# Mutating a minibinder against lipoprotein LpqN

The target was lipoprotein LpqN from Microbacterium, possibly a single domain of it. The site comprised exposed strands, the loops beside them and part of a helix, with nonpolar side chains interspersed among acidic ones. All structures and binding changes described here were predicted by computation rather than observed.

Target sequence: MPEASFPSAAFPAFPAVSLQHPDEWTPRAVVNTLFAVIDDRGADAFSPNVVAGVTRAVGAVTLEQAAAAVQADIAALNEVAPVDAAQVGFDGTPWFVSEFAHLTEAAGTVIQIIAVTVVESGPFTDVIRVTGTSSPADYEQSLPVIRKIIASTRITAG

Starting binder, 88 residues: GVRVIKVKVPKGRTLVVIILPKSEFSEEAAERLKAELRRLVEEIKREYPERRETTKGKVLNKAKGRYEFIVLAPSEEVERVLEVVRRV

Modelled complex:
Amino acid sequence: MPEASFPSAAFPAFPAVSLQHPDEWTPRAVVNTLFAVIDDRGADAFSPNVVAGVTRAVGAVTLEQAAAAVQADIAALNEVAPVDAAQVGFDGTPWFVSEFAHLTEAAGTVIQIIAVTVVESGPFTDVIRVTGTSSPADYEQSLPVIRKIIASTRITAG
Amino acid sequence: GVRVIKVKVPKGRTLVVIILPKSEFSEEAAERLKAELRRLVEEIKREYPERRETTKGKVLNKAKGRYEFIVLAPSEEVERVLEVVRRV
């Protein structure tokens, strides 16, 4: 009887993803993500955070295509203010980074940074998305920290 | 009162977040401010055609007990935004 398995040659492991965070930030498990790191401010305040996720696509996906998908997602947000977007390198790996603000029902205005890159995984492309979120009231403190956390992201093939 | 938060962003721009507590401001007042901000945004866009995507405004009805607007504008135009806000 034939067997299928994960990971396997046909279905490779996802890449290992790591990032660095300040001592006062806490790693947390978040559904449908690899993980988050959170500066927990309690229930009555917004907690700045960075969330790492992966999506596996069949076939080749270029960084340009992944960036276009992120830009389309951002453009589809209701009442978005796009701030900046650029391709940058984190330790020699190219990433597309987009900064924007938008209005949410739960938190009001948030400022977000989405960094995306692509990793070849056999017949697949794994799209890695790292998203930082801050509030306008705290942005001077939290955004520089978030940018450093995102820029520390390292990917090793699985 | 009205709260204003200014977030400096690249390329000489500022994101202005404007918050009106529902306990102090009516929906009619918030809608008037929205309309005035939209008119100002269109004026600024005409003066800076190379920065046509600089601003947005939205009313966050009923969320968190406040109305909230976002304006992205050239930093040198922030005082014009504040002048509109002061008329509330």

The binder met this site with four strands and nearby loops. Each variant was made from the best design so far, and all mutations were in the binder.

## Val7 to Ser, Lys58 to Arg, Leu60 to Met, Lys64 to Asn

Val7 lay against target Ile111, Pro136 and Tyr139, and Lys58 against target Glu79 and Leu103. Lys64 hydrogen-bonded to the target's Ala106 backbone, while Leu60 had no lasting contact. With all four mutated, predicted affinity fell. No reliable binding pose emerged, and the loss could not be assigned to one mutation.

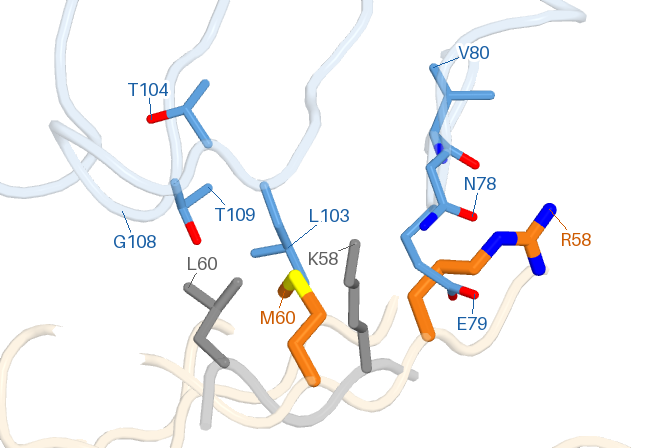
Lys58 to Arg and Leu60 to Met, overlaid on the earlier pose near target Glu79 and Leu103, with old side chains gray, new ones orange and target residues blue. In every panel, a dashed line is a polar contact in that particular model; the text follows the consensus of the predictions, so the two can differ.

## Arg51 to Tyr, Lys64 to Asp, Glu68 to Trp

Glu68, on the fourth strand, rested on target Leu103 and hydrogen-bonded to both the backbone and side chain of target Thr109. In the loops, Lys64 touched target Ala106 and Ala107, and Arg51 had no regular partner. The variant scored below the starting design and could not be placed reliably. Tryptophan probably could not replace the carboxylate's hydrogen bonds, though the other mutations may have contributed.

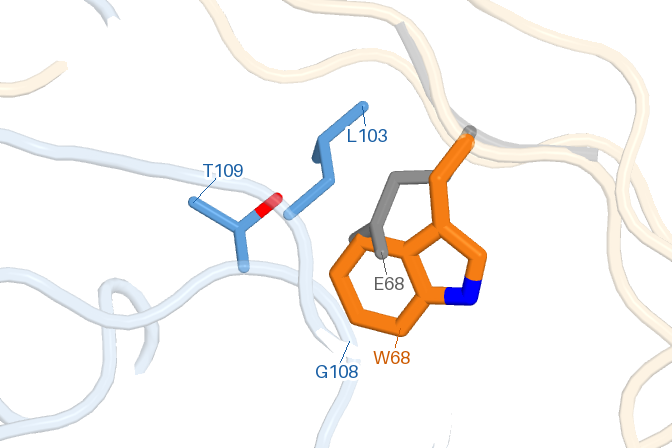
Glu68 to Trp, overlaid on the earlier pose near target Leu103 and Thr109.

## Asn61 to Ile

Asn61, on the third strand, only grazed target Glu105. Predicted affinity was essentially unchanged, and the mutation was not kept. Ile61 found no consistent partner, and binder Ala63 lost its contact with Glu105, apparently at little cost.

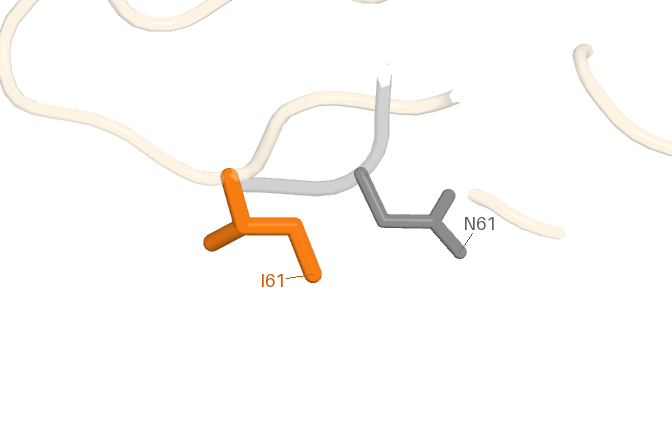
Asn61 to Ile, with no target residue near enough to draw.

## Glu68 to Ala

This mutation removed only the side chain that reached target Leu103 and Thr109. The variant was predicted to bind more weakly, with an uncertain pose. Alanine's methyl group cannot accept hydrogen bonds, so the links to Thr109 had probably helped anchor the binder.

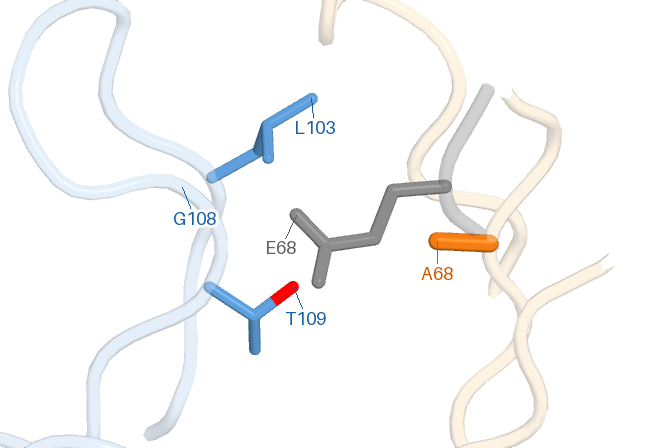
Glu68 to Ala beside target Leu103, Gly108 and Thr109.

## Ile5 to Met, Val7 to Ile, Lys11 to Arg, Glu68 to Gly

On the first strand, Ile5 and Val7 covered the patch around target Pro136. Lys11 formed a salt bridge with target Asp84, and Glu68 held target Thr109. The combination was computed to be unfavorable and left the pose unresolved. Losing the glutamate could have sufficed, so the three conservative mutations could not be judged.

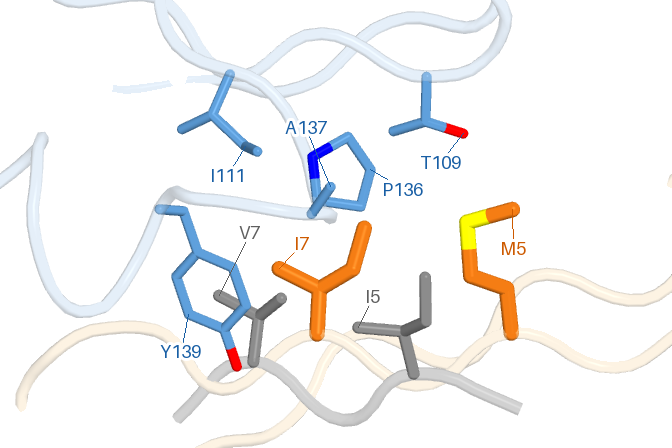
Val7 to Ile and Ile5 to Met near target Ile111, Pro136, Ala137 and Tyr139.

## Leu60 to Phe, Asn61 to Tyr, Ile70 to Tyr

Ile70, on the fourth strand, sat against target His102, Leu103 and Thr109, whereas Leu60 and Asn61 made little or no contact. Introducing three aromatic rings lowered predicted affinity. Without a dependable pose, the cause remained unclear.

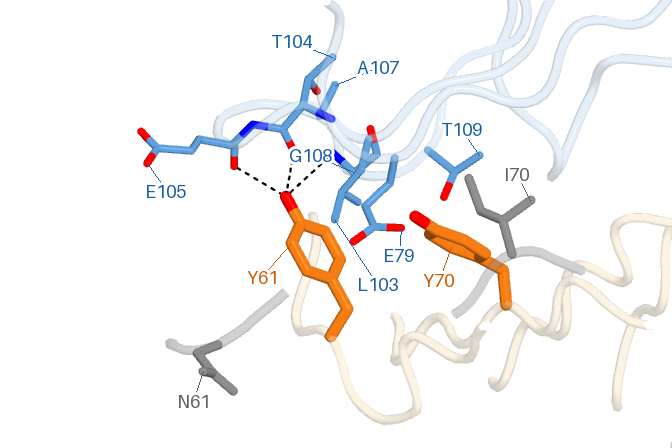
Ile70 to Tyr and Asn61 to Tyr near target Leu103, Glu105 and Thr109.

## Ile70 to Phe

Here only the isoleucine facing target His102, Leu103 and Thr109 changed. Predicted affinity rose sharply, making this the best design so far. Phe70 kept His102 and Leu103, gave up Thr109 and reached target Val80 and Ala81. The broad nonpolar ring probably helped by spanning two target strands.

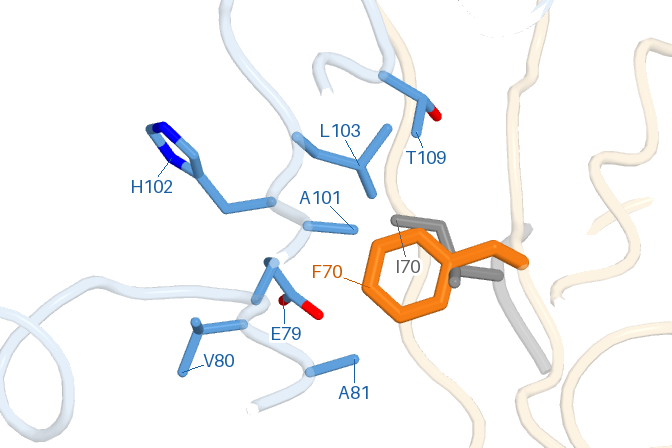
Ile70 to Phe among target Val80, Ala81, His102 and Leu103.

## Lys58 to Phe

With Phe70 in place, Lys58 on the third strand merely brushed target Glu79. The variant scored about level with the best design so far and was set aside. The ring only skimmed target Glu79 and Leu103, and contacts gained and lost elsewhere may have cancelled out.

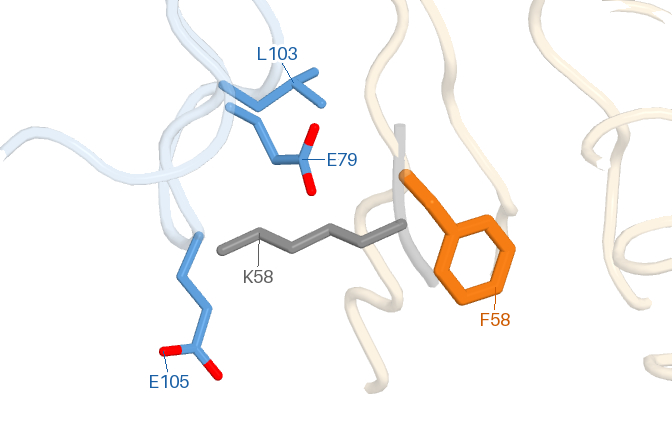
Lys58 to Phe near target Glu79, Leu103 and Glu105.

## Gly1 to Met, Val7 to Asn, Asn61 to Ile

Of these residues, only Val7 consistently engaged the target, at Ile111, Pro136 and Tyr139. The variant was predicted to bind far more weakly, and its placement was uncertain. A polar amide on that nonpolar patch was the likeliest cause.

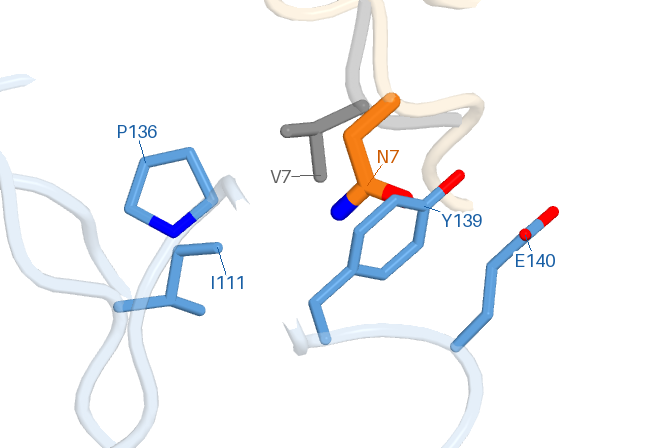
Val7 to Asn, overlaid on the earlier pose near target Ile111, Pro136 and Tyr139.

## Val7 to Asn

The same valine was next replaced on its own, and predicted affinity fell steeply. Asn7 retained only target Tyr139. Binder Lys8 lost its backbone hydrogen bond to that tyrosine, while Glu68 and Phe70 slipped off target Leu103 and Val80, respectively. In this background, the amide apparently sacrificed packing without gaining a hydrogen bond.

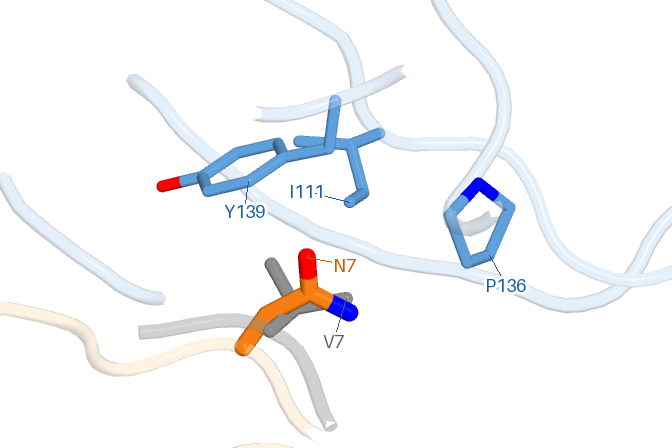
Val7 to Asn beside target Ile111, Pro136 and Tyr139.

## Arg3 to Met

Arg3, early in the first strand, made only glancing contact with target Ala137. The variant scored far below the best design so far and had no trustworthy pose. That faint contact did not explain so large a loss.

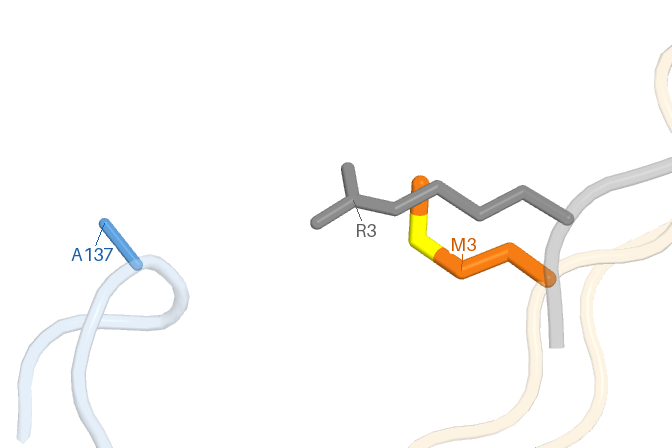
Arg3 to Met beside target Ala137.

## Pro10 to Lys, Val59 to Gly, Asn61 to Ile

Pro10, on the first strand, lightly touched target Val83, Asp84 and Glu99. Val59 and Asn61 had no stable partners. The variant was predicted to bind more tightly, and all three mutations were carried forward.

Lys10 formed a salt bridge with target Asp84, despite lying near the positive charge of target Arg147. Ile61 now met target Leu103 and Gly108, and Gly59 grazed Glu79 and Leu103. Both the charge pair and the packing may have helped, although Ile61 alone had been neutral in the starting design.

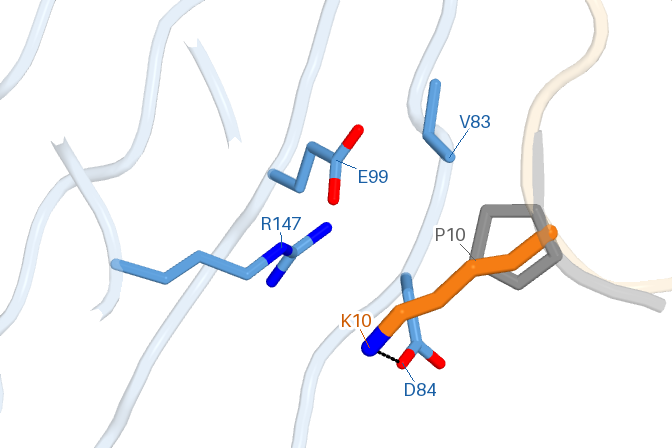
Pro10 to Lys with target Val83, Asp84, Glu99 and Arg147.

## Leu15 to Ala, Lys64 to Thr, Glu68 to Met, Phe70 to Ala

Leu15, on the second strand, covered target Ala101 and Ile111. Glu68 and Phe70 both engaged target Leu103 and Thr109, while Lys64 now scarcely reached target Ala106. These mutations were computed to be strongly unfavorable, and no clear pose remained. Stripping two large nonpolar side chains along with the carboxylate probably dismantled the center of the interface.

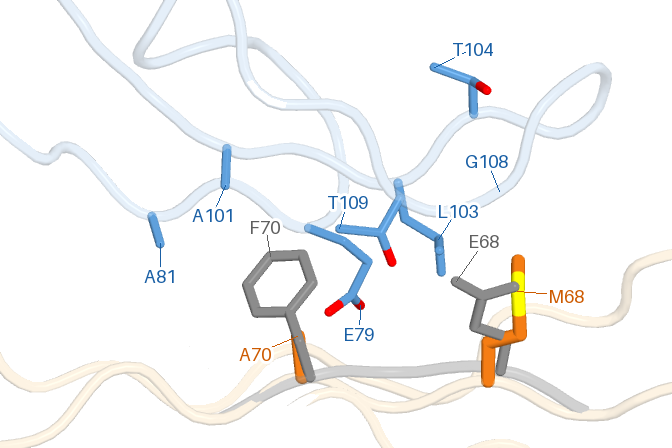
Phe70 to Ala and Glu68 to Met, overlaid on the earlier pose near target Ala81, Leu103 and Thr109.

## Arg13 to Val, Lys56 to Tyr, Glu68 to Ala

Arg13, on the second strand, lay against target Val83 and hydrogen-bonded to its backbone. Lys56 brushed target Glu79, and Glu68 still held target Thr109. Predicted affinity fell a long way, and the binder could not be positioned with confidence. Removing hydrogen bonds at two separate places was the probable cause, though Arg13's share was not isolated.

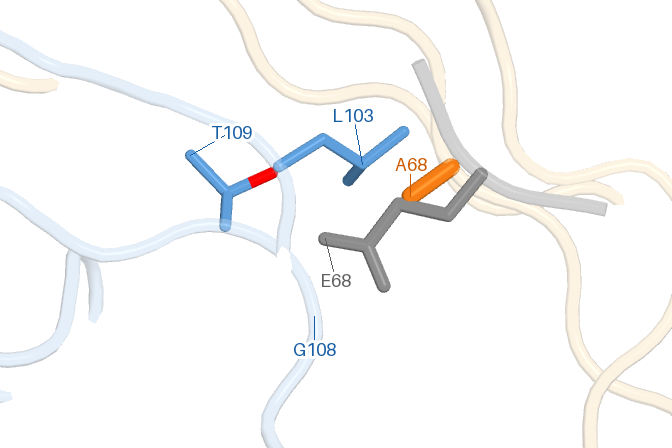
Glu68 to Ala, overlaid on the earlier pose near target Leu103, Gly108 and Thr109.

## Ala63 to Met, Lys64 to Ala, Phe70 to Leu

Loop residues Ala63 and Lys64 were largely free of the target, whereas Phe70 touched target Ala81, Ala101, His102, Leu103 and Thr109. The variant scored below the best design so far. Met63 picked up target Glu105 and Gly108, but Leu70 missed Ala81 and His102, suggesting that the ring's reach mattered more than the added loop contacts.

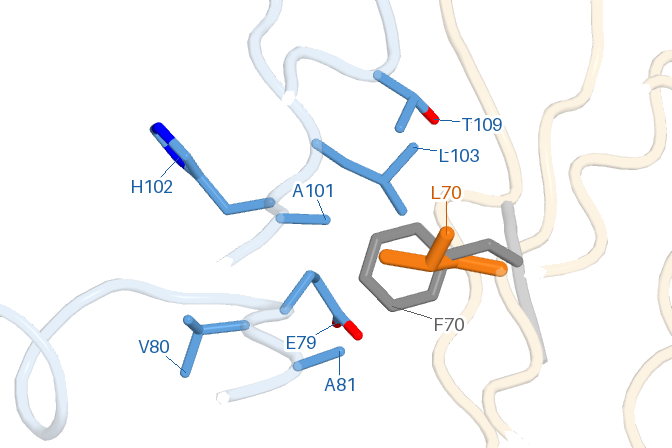
Phe70 to Leu among target Ala81, Ala101, His102 and Leu103.

## Val7 to Phe

At this stage Val7 rested on target Pro136 and Tyr139. Phenylalanine there was computed to be unfavorable. The ring reached target Ile111, Tyr139, Glu140 and Leu143 but left Pro136, and binder Val9 lost Tyr139. The wider contact perhaps failed to compensate for leaving the proline.

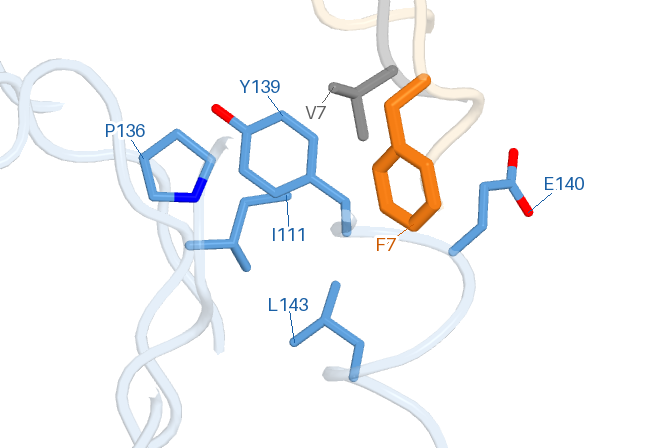
Val7 to Phe with target Ile111, Pro136, Tyr139, Glu140 and Leu143.

## Val7 to Asn, Lys56 to Val, Lys58 to Phe, Ala63 to Pro

Val7 again started on target Pro136 and Tyr139, both lysines skimmed target Glu79, and Ala63 had no persistent contact. Predicted affinity rose greatly, and all four mutations were kept.

This time Asn7 stayed against both Pro136 and Tyr139 and hydrogen-bonded to the Pro136 backbone. Phe58 made a backbone hydrogen bond to Glu79, while Val56 and Pro63 touched the target only lightly. Finding a partner for the amide may explain why asparagine was now accommodated. However, both the background and the accompanying mutations differed from before, so no single mutation could take the credit.

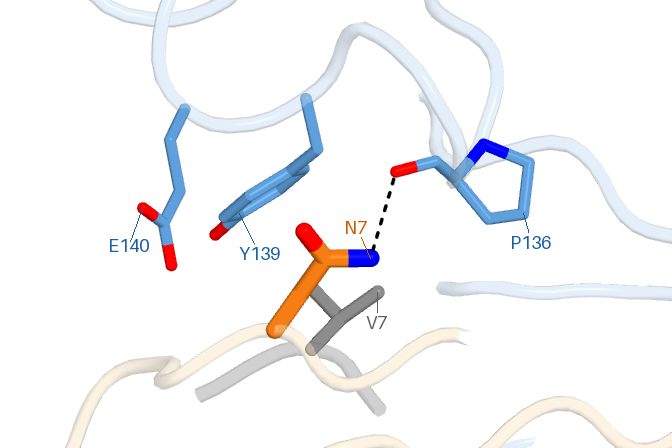
Val7 to Asn beside target Pro136, Tyr139 and Glu140.

## The resulting design

That last variant was the best overall, predicted to bind far more tightly than the start, with a confidently modelled interface. It carried Val7 to Asn, Pro10 to Lys, Lys56 to Val, Lys58 to Phe, Val59 to Gly, Asn61 to Ile, Ala63 to Pro and Ile70 to Phe.

Final sequence: GVRVIKNKVKKGRTLVVIILPKSEFSEEAAERLKAELRRLVEEIKREYPERRETTVGFGLIKPKGRYEFFVLAPSEEVERVLEVVRRV

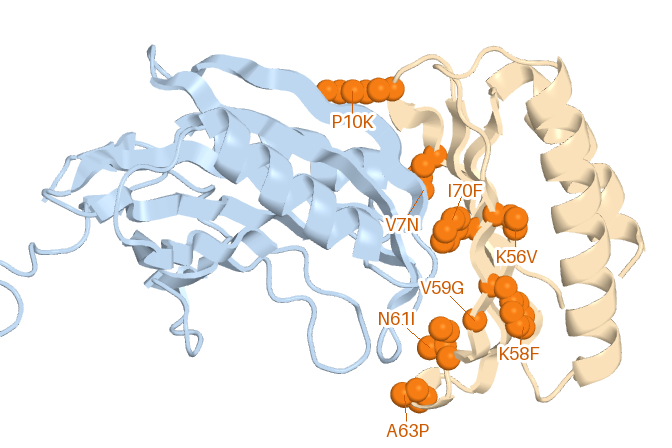
The whole final complex, with the target pale blue, the binder pale orange and side chains that differ from the start as orange spheres.

## What LpqN wants from a binder

The predictions most clearly favored two residues on the binder's fourth strand: phenylalanine at 70, bridging the target strands bearing Ala81 and Leu103, and glutamate at 68, hydrogen-bonding to target Thr109. Every variant that removed either scored lower.

Around them, the favored design placed nonpolar binder residues 5, 9, 15 and 17 over the surface running from target Val83 to Pro136. Binder Lys10 and Lys11 paired with target Asp84, and Arg13 bonded to the target's Val83 backbone, though none of these was tested alone. At binder position 7, the predictions favored a compact side chain touching both target Pro136 and Tyr139: valine, or asparagine when its amide found a hydrogen bond.

They argued against an unpartnered amide or a bulky ring at position 7, and against exchanging binder Arg3 for methionine, despite how little that arginine touched.